The target was a protein from Mycobacteriales containing a phosphotyrosine protein phosphatase I domain. Its binding site consisted mostly of loops, with a few helical residues, and mixed hydrophobic side chains with charged ones.

Target sequence: MVLRHSTTDLSGHVGRPPSADRVRNTHTEPVNILVVCTGNICRSPIAQRMLEQRSSALGLGWTVSSAGTRAMNGHDMHPESARALRALGLDPLPFASRFLTPPLIADSDLVLCLARDHRAAARQLAPIRWRTIITLREAGLDPAVSADRNAASLDIADPLGKPAAEFDRAAAEIAEAIDAAIPVISGGL

Starting sequence of the 65-residue minibinder: SRFNIIESFGRYQKYLAEKQGFPELAAAVARVLERMAKAGPEEYDAIFRELERLAQRGRELEAAQ

Structure prediction before any mutation:
């Protein structure tokens, strides 16, 4: 396994928080990223498509998939999530929702959760993987800086059942979190 | 929060029930969510268990199709 990243001198003084920690080196292995939310219809499909686009644009060679802690298999993403993606010039298709299982986690190098409760559920399924099961917002944090991993600000709020503007808000927050995370994940820091 | 976790689960179950064509189940989930909006924390575990039972009912109804 090689999720490659390091901080040079400043490890956190509190016990080492889960993060996108990396070994500093020039070797890059393919990175399989699994994105997780509750139903795999609103937030994680958006994050999946954005990560795929960024990986392609930056030549990162990532494989991205998604699943939900309570998902039913084989459902379309939410129509408002598809609309939000299309408004950003992204193709929402093909897509089918998936129930999160231990094999999906085992096949991934990094699990990016849209919220802390998704992180907790995924960690319960694969406790030994806890260091590589983090929230999307955590993934963009400087690994040298101690951060409250229980902060509510780590969550990207669920837009389901809310007005279309909430899907646009979720997409914007996901984009911001992804763009913060990519240098950390891809830099091998 | 415990509230946010349970609410998100409930909204997802309501959406699934609607999408799958189970309007009575969706309405039952909606009523639980309305009660939760007015509930104190001491009621959250009972509300979550009720939502889990409705989710199980939804899976049973889907399997019967």
């Amino acid at each position: 396994m090689v999720l490659r990243h390091s901080t040079t001198d400043l490890s956190g003084h509190v016990g080492r928080p889960p993060s996108a920690d990396r070994v500093r080196n020039t070797h890059t292995e393919p990175v399989n990223i699994l994105v997780v939310c509750t139903g795999n219809i609103c937030r994680s499909p958006i994050a999946q498509r954005m990560l795929e686009q960024r990986s392609s644009a930056l030549g990162l060679g990532w494989t991205v998939s998604s699943a939900g802690t309570r998902a039913m298999n084989g459902h379309d993403m939410h129509p408002e999530s598809a609309r939000a993606l299309r408004a950003l010039g992204l193709d929402p298709l093909p897509f089918a929702s998936r129930f999160l299982t231990p094999p999906l986690i085992a096949d991934s190098d990094l699990v990016l959760c849209l919220a802390r409760d998704h992180r907790a559920a995924a960690r319960q399924l694969a406790p030994i993987r806890w260091r590589t099961i983090i929230t999307l917002r955590e993934a963009g944090l400087d690994p040298a800086v101690s951060a409250d991993r229980n902060a509510a600000s780590l969550d990207i709020a669920d837009p389901l059942g809310k007005p279309a503007a909430e899907f646009d808000r979720a997409a914007a927050e996901i984009a911001e979190a992804i763009d913060a995370a990519i240098p950390v994940i891809s830099g091998g820091l | 929060s415990r509230f946010n976790i349970i609410e998100s689960f409930g909204r997802y179950q309501k959406y699934l029930a609607e999408k799958q064509g189970f309007p009575e189940l969706a309405a039952a989930v909606a009523r639980v969510l309305e009660r939760m909006a007015k509930a104190g924390p001491e009621e959250y575990d009972a509300i979550f268990r009720e939502l889990e039972r409705l989710a199980q009912r939804g899976r049973e109804l889907e399997a019967a199709q």

The binder met the site through helices 1 and 3. Every structure and outcome in this ranked series of mutants was predicted by computer, and none was measured.

## Mutant 1: positions 8 and 59

Serine 8 was changed to tyrosine and arginine 59 to leucine. The binder's Ser8 had hydrogen-bonded to target Asp158, while Arg59 lay against target Met72. The mutant came out far behind the start in the prediction, with no reliable binding arrangement. Tyrosine may have been too bulky, although either mutation could have been responsible.

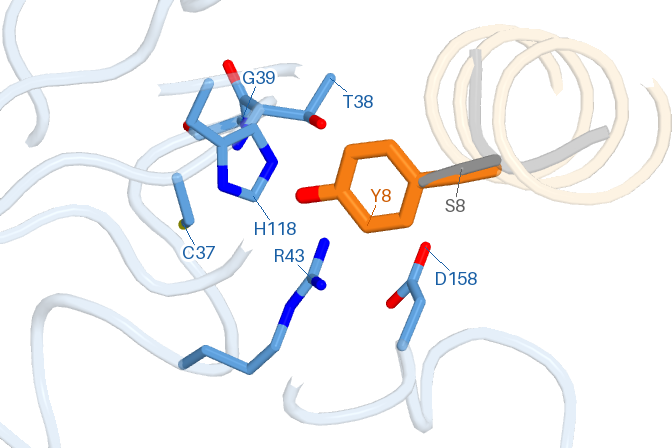
Serine 8 to tyrosine, overlaid on the earlier pose near target Thr38 and Asp158, with the old side chain gray, the new one orange and target residues blue. Dashes in these pictures mark polar contacts in a single prediction; the text follows the consensus of the predictions, so the two can differ.

## Mutant 2: position 12

Changing tyrosine 12 to phenylalanine removed a hydroxyl group. Tyr12 had hydrogen-bonded to the target backbone at Gly39 and Met72 and touched Ile41, Ala71 and Leu160. The prediction put this mutant behind the start and left its placement uncertain, suggesting that the hydroxyl helped locate helix 1.

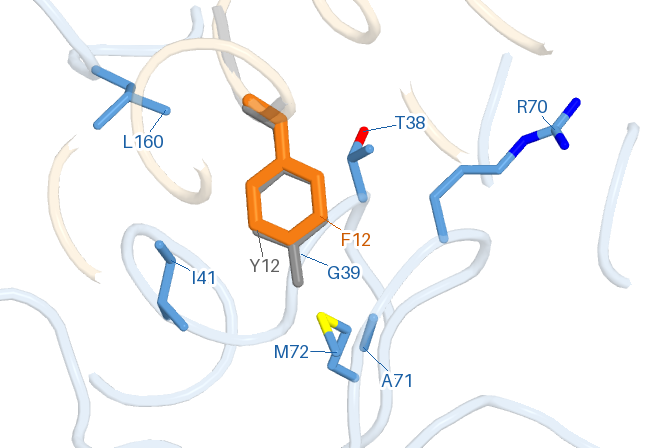
Tyrosine 12 to phenylalanine, with target Gly39, Ile41 and Met72.

## Mutant 3: positions 11 and 62

Arginine 11 to proline was paired with glutamate 62 to lysine. Arg11 had formed a salt bridge with target Asp158 and a hydrogen bond to the Leu160 backbone; Glu62 only grazed target Met72 and His75. The pair fell far behind in the prediction and could not be placed reliably. Proline, lacking a backbone NH, may have disrupted helix 1, but the lysine could also have contributed.

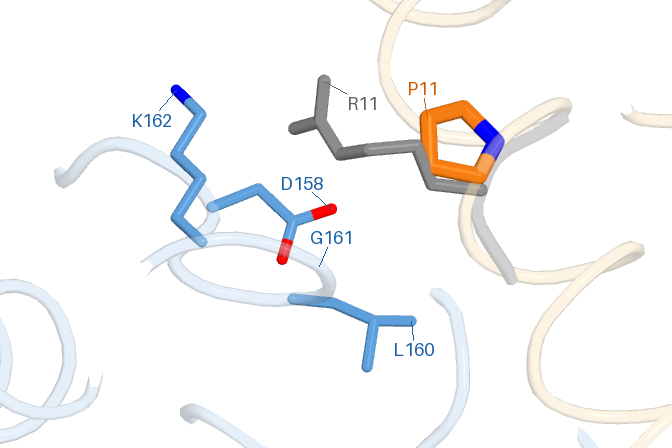
Arginine 11 to proline, overlaid on the earlier pose near target Asp158 and Leu160.

## Mutant 4: positions 59 and 62

Arginine 59 became proline and glutamate 62 became serine, altering the part of helix 3 beside target Met72. This mutant came out behind the start, without a dependable predicted pose. Helix distortion by proline was plausible, though inseparable from the effect of serine.

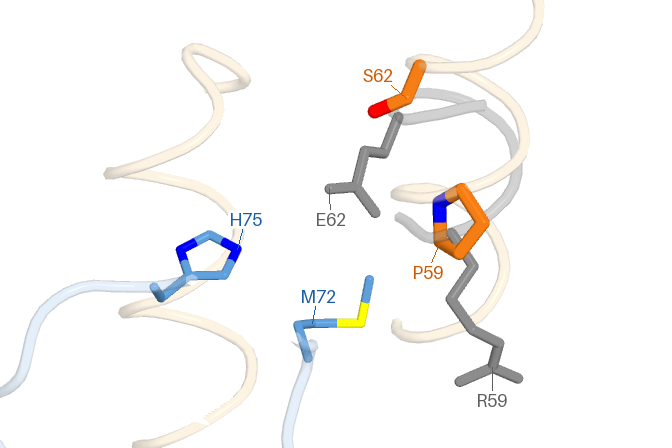
Arginine 59 to proline and glutamate 62 to serine, overlaid on the earlier pose near target Met72 and His75.

## Mutant 5: position 62

Glutamate 62, at the fringe of target Met72 and His75, was changed to phenylalanine. In the prediction the mutant finished far behind, its position unresolved. The light original contacts did not explain so large an effect.

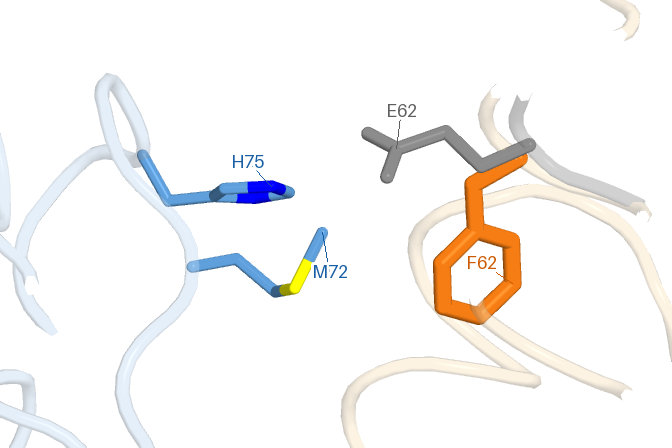
Glutamate 62 to phenylalanine, overlaid on the earlier pose near target Met72 and His75.

## Mutant 6: position 5

Isoleucine 5, which rested against target Asp117, was changed to tryptophan. The prediction placed this mutant far behind the start and yielded no trustworthy complex. There may have been too little room for the large indole ring.

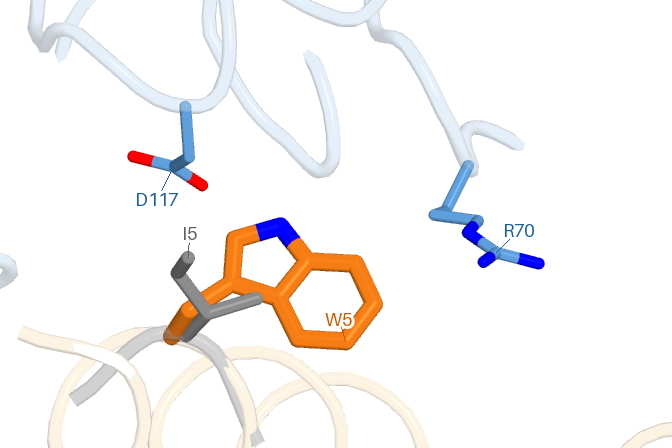
Isoleucine 5 to tryptophan, overlaid on the earlier pose near target Arg70 and Asp117.

## Mutant 7: positions 9 and 15

Phenylalanine 9 to tyrosine accompanied tyrosine 15 to leucine. Phe9 had lain against target Arg70, and Tyr15 against target Ile41, His78 and Leu160. The mutant came out far behind, with an uncertain predicted interface. Leucine perhaps could not cover the surface that the ring had spanned, although it was not tested alone.

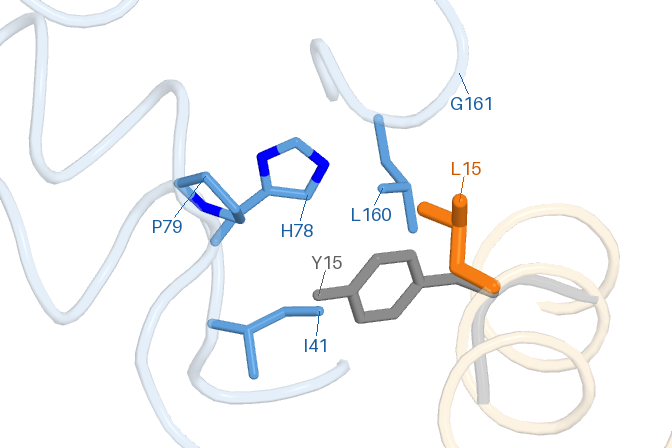
Tyrosine 15 to leucine, overlaid on the earlier pose near target Ile41, His78 and Leu160.

## Mutant 8: position 52

Glutamate 52, a salt-bridge partner of target Arg70, was changed to isoleucine. This left the design far behind in the prediction, with no clear docking arrangement. Isoleucine cannot pair with arginine's positive charge, so loss of the bridge was the likely cause.

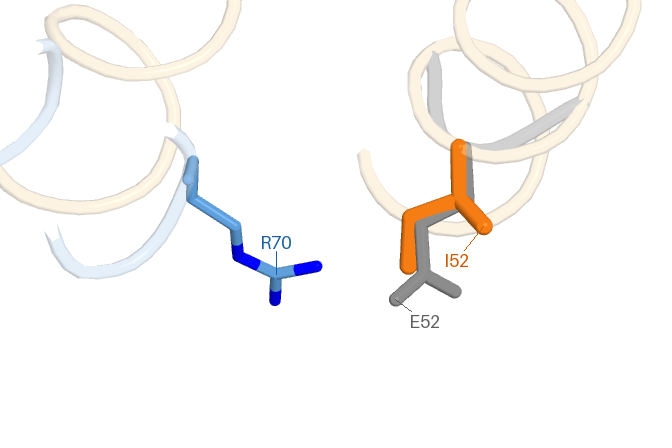
Glutamate 52 to isoleucine, overlaid on the earlier pose near target Arg70.

## Mutant 9: positions 9 and 20

Phenylalanine 9 was changed to leucine and glutamine 20 to histidine. The original residues had touched target Arg70 and His75, respectively. The mutant trailed the start in the prediction, and its contacts could not be assigned reliably. Poorer packing at either position might have been responsible.

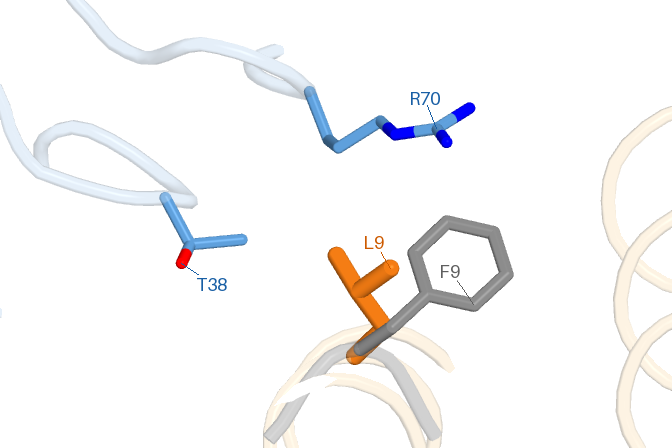
Phenylalanine 9 to leucine, overlaid on the earlier pose near target Thr38 and Arg70.

## Mutant 10: positions 5 and 6

Isoleucine 5 to aspartate was combined with isoleucine 6 to leucine. Ile5 had touched target Asp117, whereas Ile6 made no consistent contact. The mutant came out far ahead in the prediction and became the best design so far.

Asp5 formed a salt bridge with target Arg70 despite lying near the like charge of target Asp117; Leu6 stayed off the interface. Binder Ser8 and Phe48 gained packing against target Thr38 and Arg70, respectively. Meanwhile, binder Arg11 and Glu52 lost their salt bridges, and Tyr12 its hydrogen bond to target Gly39. The new charge pair probably outweighed these costs, though a contribution from Leu6 could not be excluded.

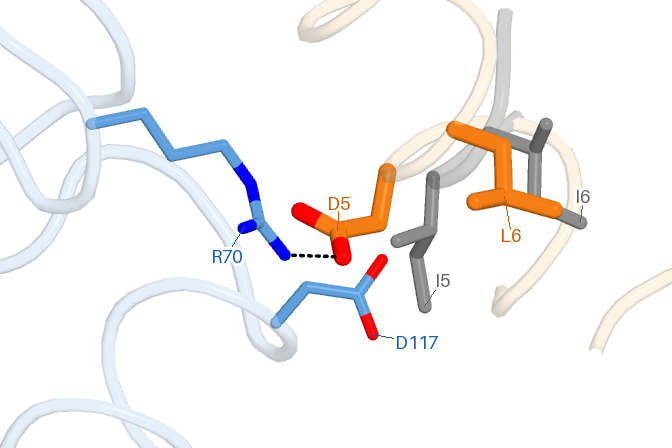
Isoleucine 5 to aspartate and isoleucine 6 to leucine, with target Arg70 and Asp117.

## Mutant 11: position 16

Leucine 16, which sat against target Met72 and His75, was changed to proline. The prediction put it far behind the best design so far. Pro16 kept both neighbors, but binder Asp5, Ser8 and Arg11 lost packing contacts while Tyr12 found new partners, including target Asp158. Such widespread changes suggested that proline had disturbed the seating of helix 1.

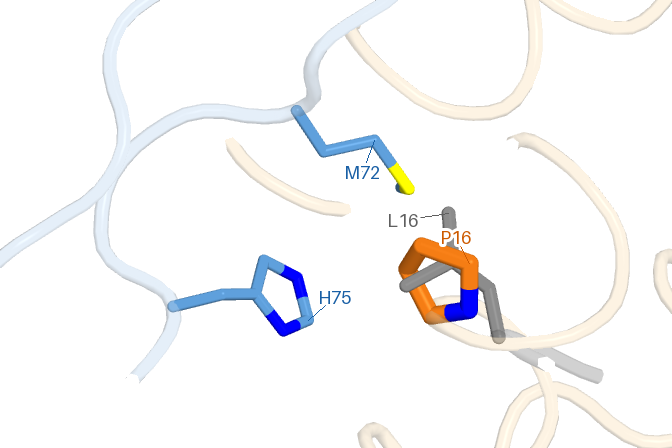
Leucine 16 to proline, with target Met72 and His75.

## Mutant 12: positions 1 and 59

Serine 1 became asparagine and arginine 59 became tyrosine. The backbone of the terminal Ser1 had hydrogen-bonded to target Asp117, while Arg59 by now only brushed target Met72. The mutant came out behind in the prediction. Tyr59 settled against Met72, but Asn1 scarcely reached target Arg116 and Asp117. The lost hydrogen bond may have mattered more than the added packing.

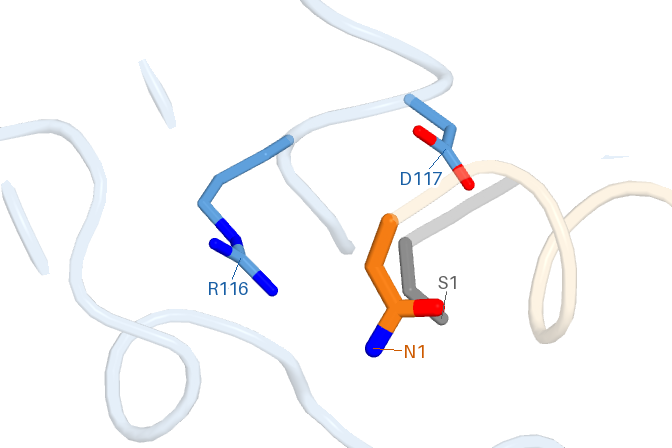
Serine 1 to asparagine, with target Arg116 and Asp117.

## Mutant 13: position 48

Phenylalanine 48, on helix 3 against target Arg70, was changed to aspartate. This mutant moved ahead in the prediction and was carried forward. Asp48 formed a salt bridge with Arg70, binder Glu52 regained its own, and Glu62 came to rest on target Met72. The arginine apparently suited an acidic partner here better than an aromatic one.

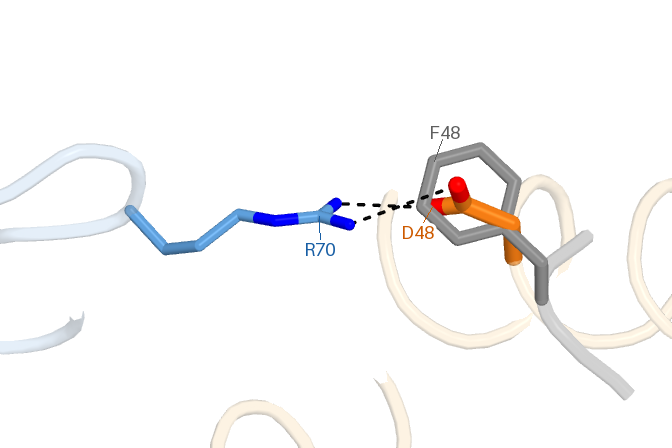
Phenylalanine 48 to aspartate, with target Arg70.

## Mutant 14: positions 9 and 59

Phenylalanine 9 to tyrosine and arginine 59 to methionine altered residues touching target Arg70 and Met72, respectively. The mutant came out about level in the prediction and was not kept. Both replacements preserved those contacts, although binder Glu62 lost its packing against Met72. This apparent tolerance of Tyr9 pointed toward Leu15 as the difficulty in mutant 7, albeit in a different background.

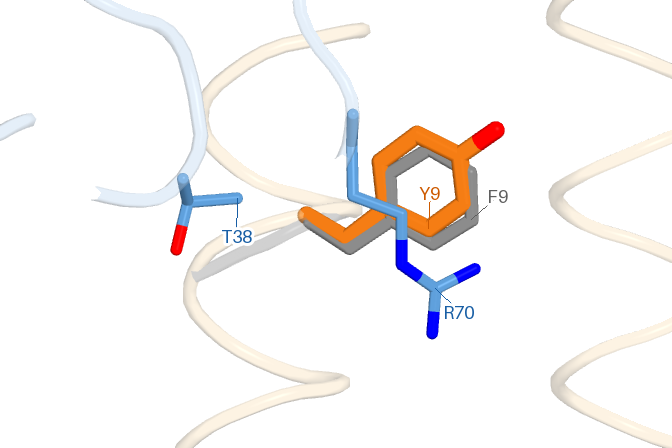
Phenylalanine 9 to tyrosine, with target Thr38 and Arg70.

## Mutant 15: positions 13 and 16

Glutamine 13 was changed to leucine and leucine 16 to tyrosine. Gln13 had no lasting target contact, while Leu16 met target Met72 and His75. The pair came out ahead in the prediction and was retained. Tyr16 kept those partners, Leu13 lightly touched Met72, and binder Tyr12 gained packing against it. Better enclosure of the methionine was a likely reason, but neither mutation could be credited alone.

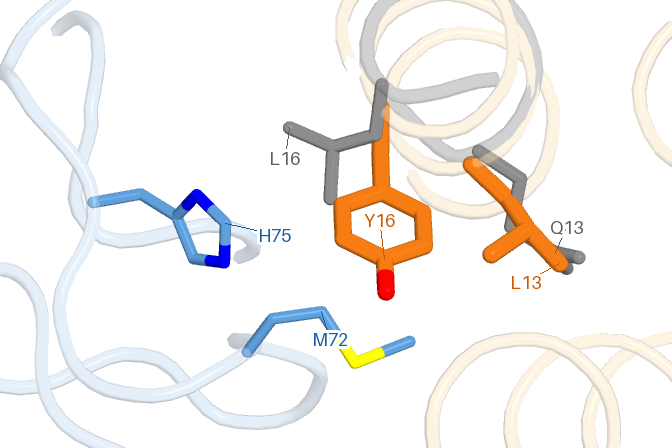
Leucine 16 to tyrosine and glutamine 13 to leucine, with target Met72 and His75.

## Mutant 16: positions 11 and 15

Arginine 11 became valine and tyrosine 15 became isoleucine. Arg11 had hydrogen-bonded to the backbone of target Leu160, and Tyr15 had covered target Ile41, His78 and Leu160. The prediction left this mutant far behind the best design so far. Neither new residue held a target contact, the binder shifted, and Asp5 lost its bridge to target Arg70. These β-branched side chains were probably too short to reach the target, though their separate effects were unknown.

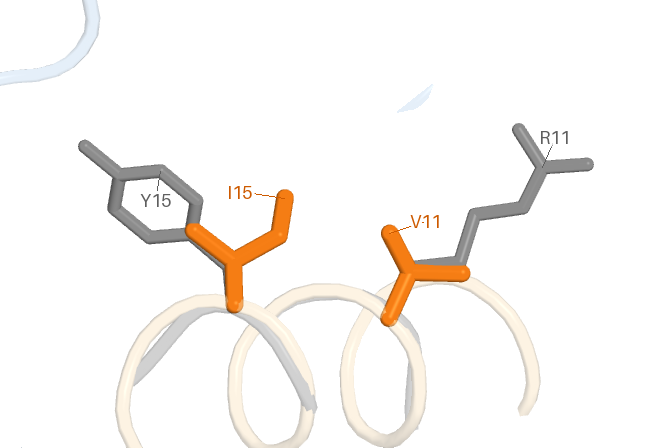
Tyrosine 15 to isoleucine and arginine 11 to valine, with the old binder overlaid on the new pose and no target residue near enough to draw.

## What the predictions favored

The best design overall was mutant 15, which carried Asp5, Leu6, Leu13, Tyr16 and Asp48. It came out far ahead of the start, with a confidently predicted interface.

Final sequence: SRFNDLESFGRYLKYYAEKQGFPELAAAVARVLERMAKAGPEEYDAIDRELERLAQRGRELEAAQ

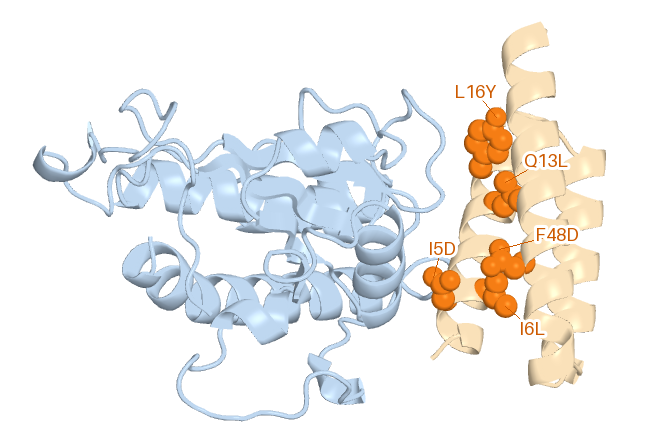
The final complex, with the target pale blue, the binder pale orange and side chains that differ from the start as orange spheres.

The predictions favored surrounding target Arg70 with acidic side chains at binder positions 5, 48 and 52, alongside an aromatic ring at 9. Along helix 1, they favored a small hydrogen-bonding residue at 8 for target Asp158, arginine at 11 to reach the target backbone, and tyrosine with its hydroxyl at 12. Aromatic residues suited position 15, against target Ile41, His78 and Leu160, and position 16, against target Met72 and His75. Several of these preferences rested on paired mutations; those at 12, 48 and 52 were tested singly.

The predictions also favored keeping binder Ser1 and Glu62, and avoiding proline in the contacting helices, bulky rings at 5, 8 and 62, and shorter aliphatic side chains at 11 and 15.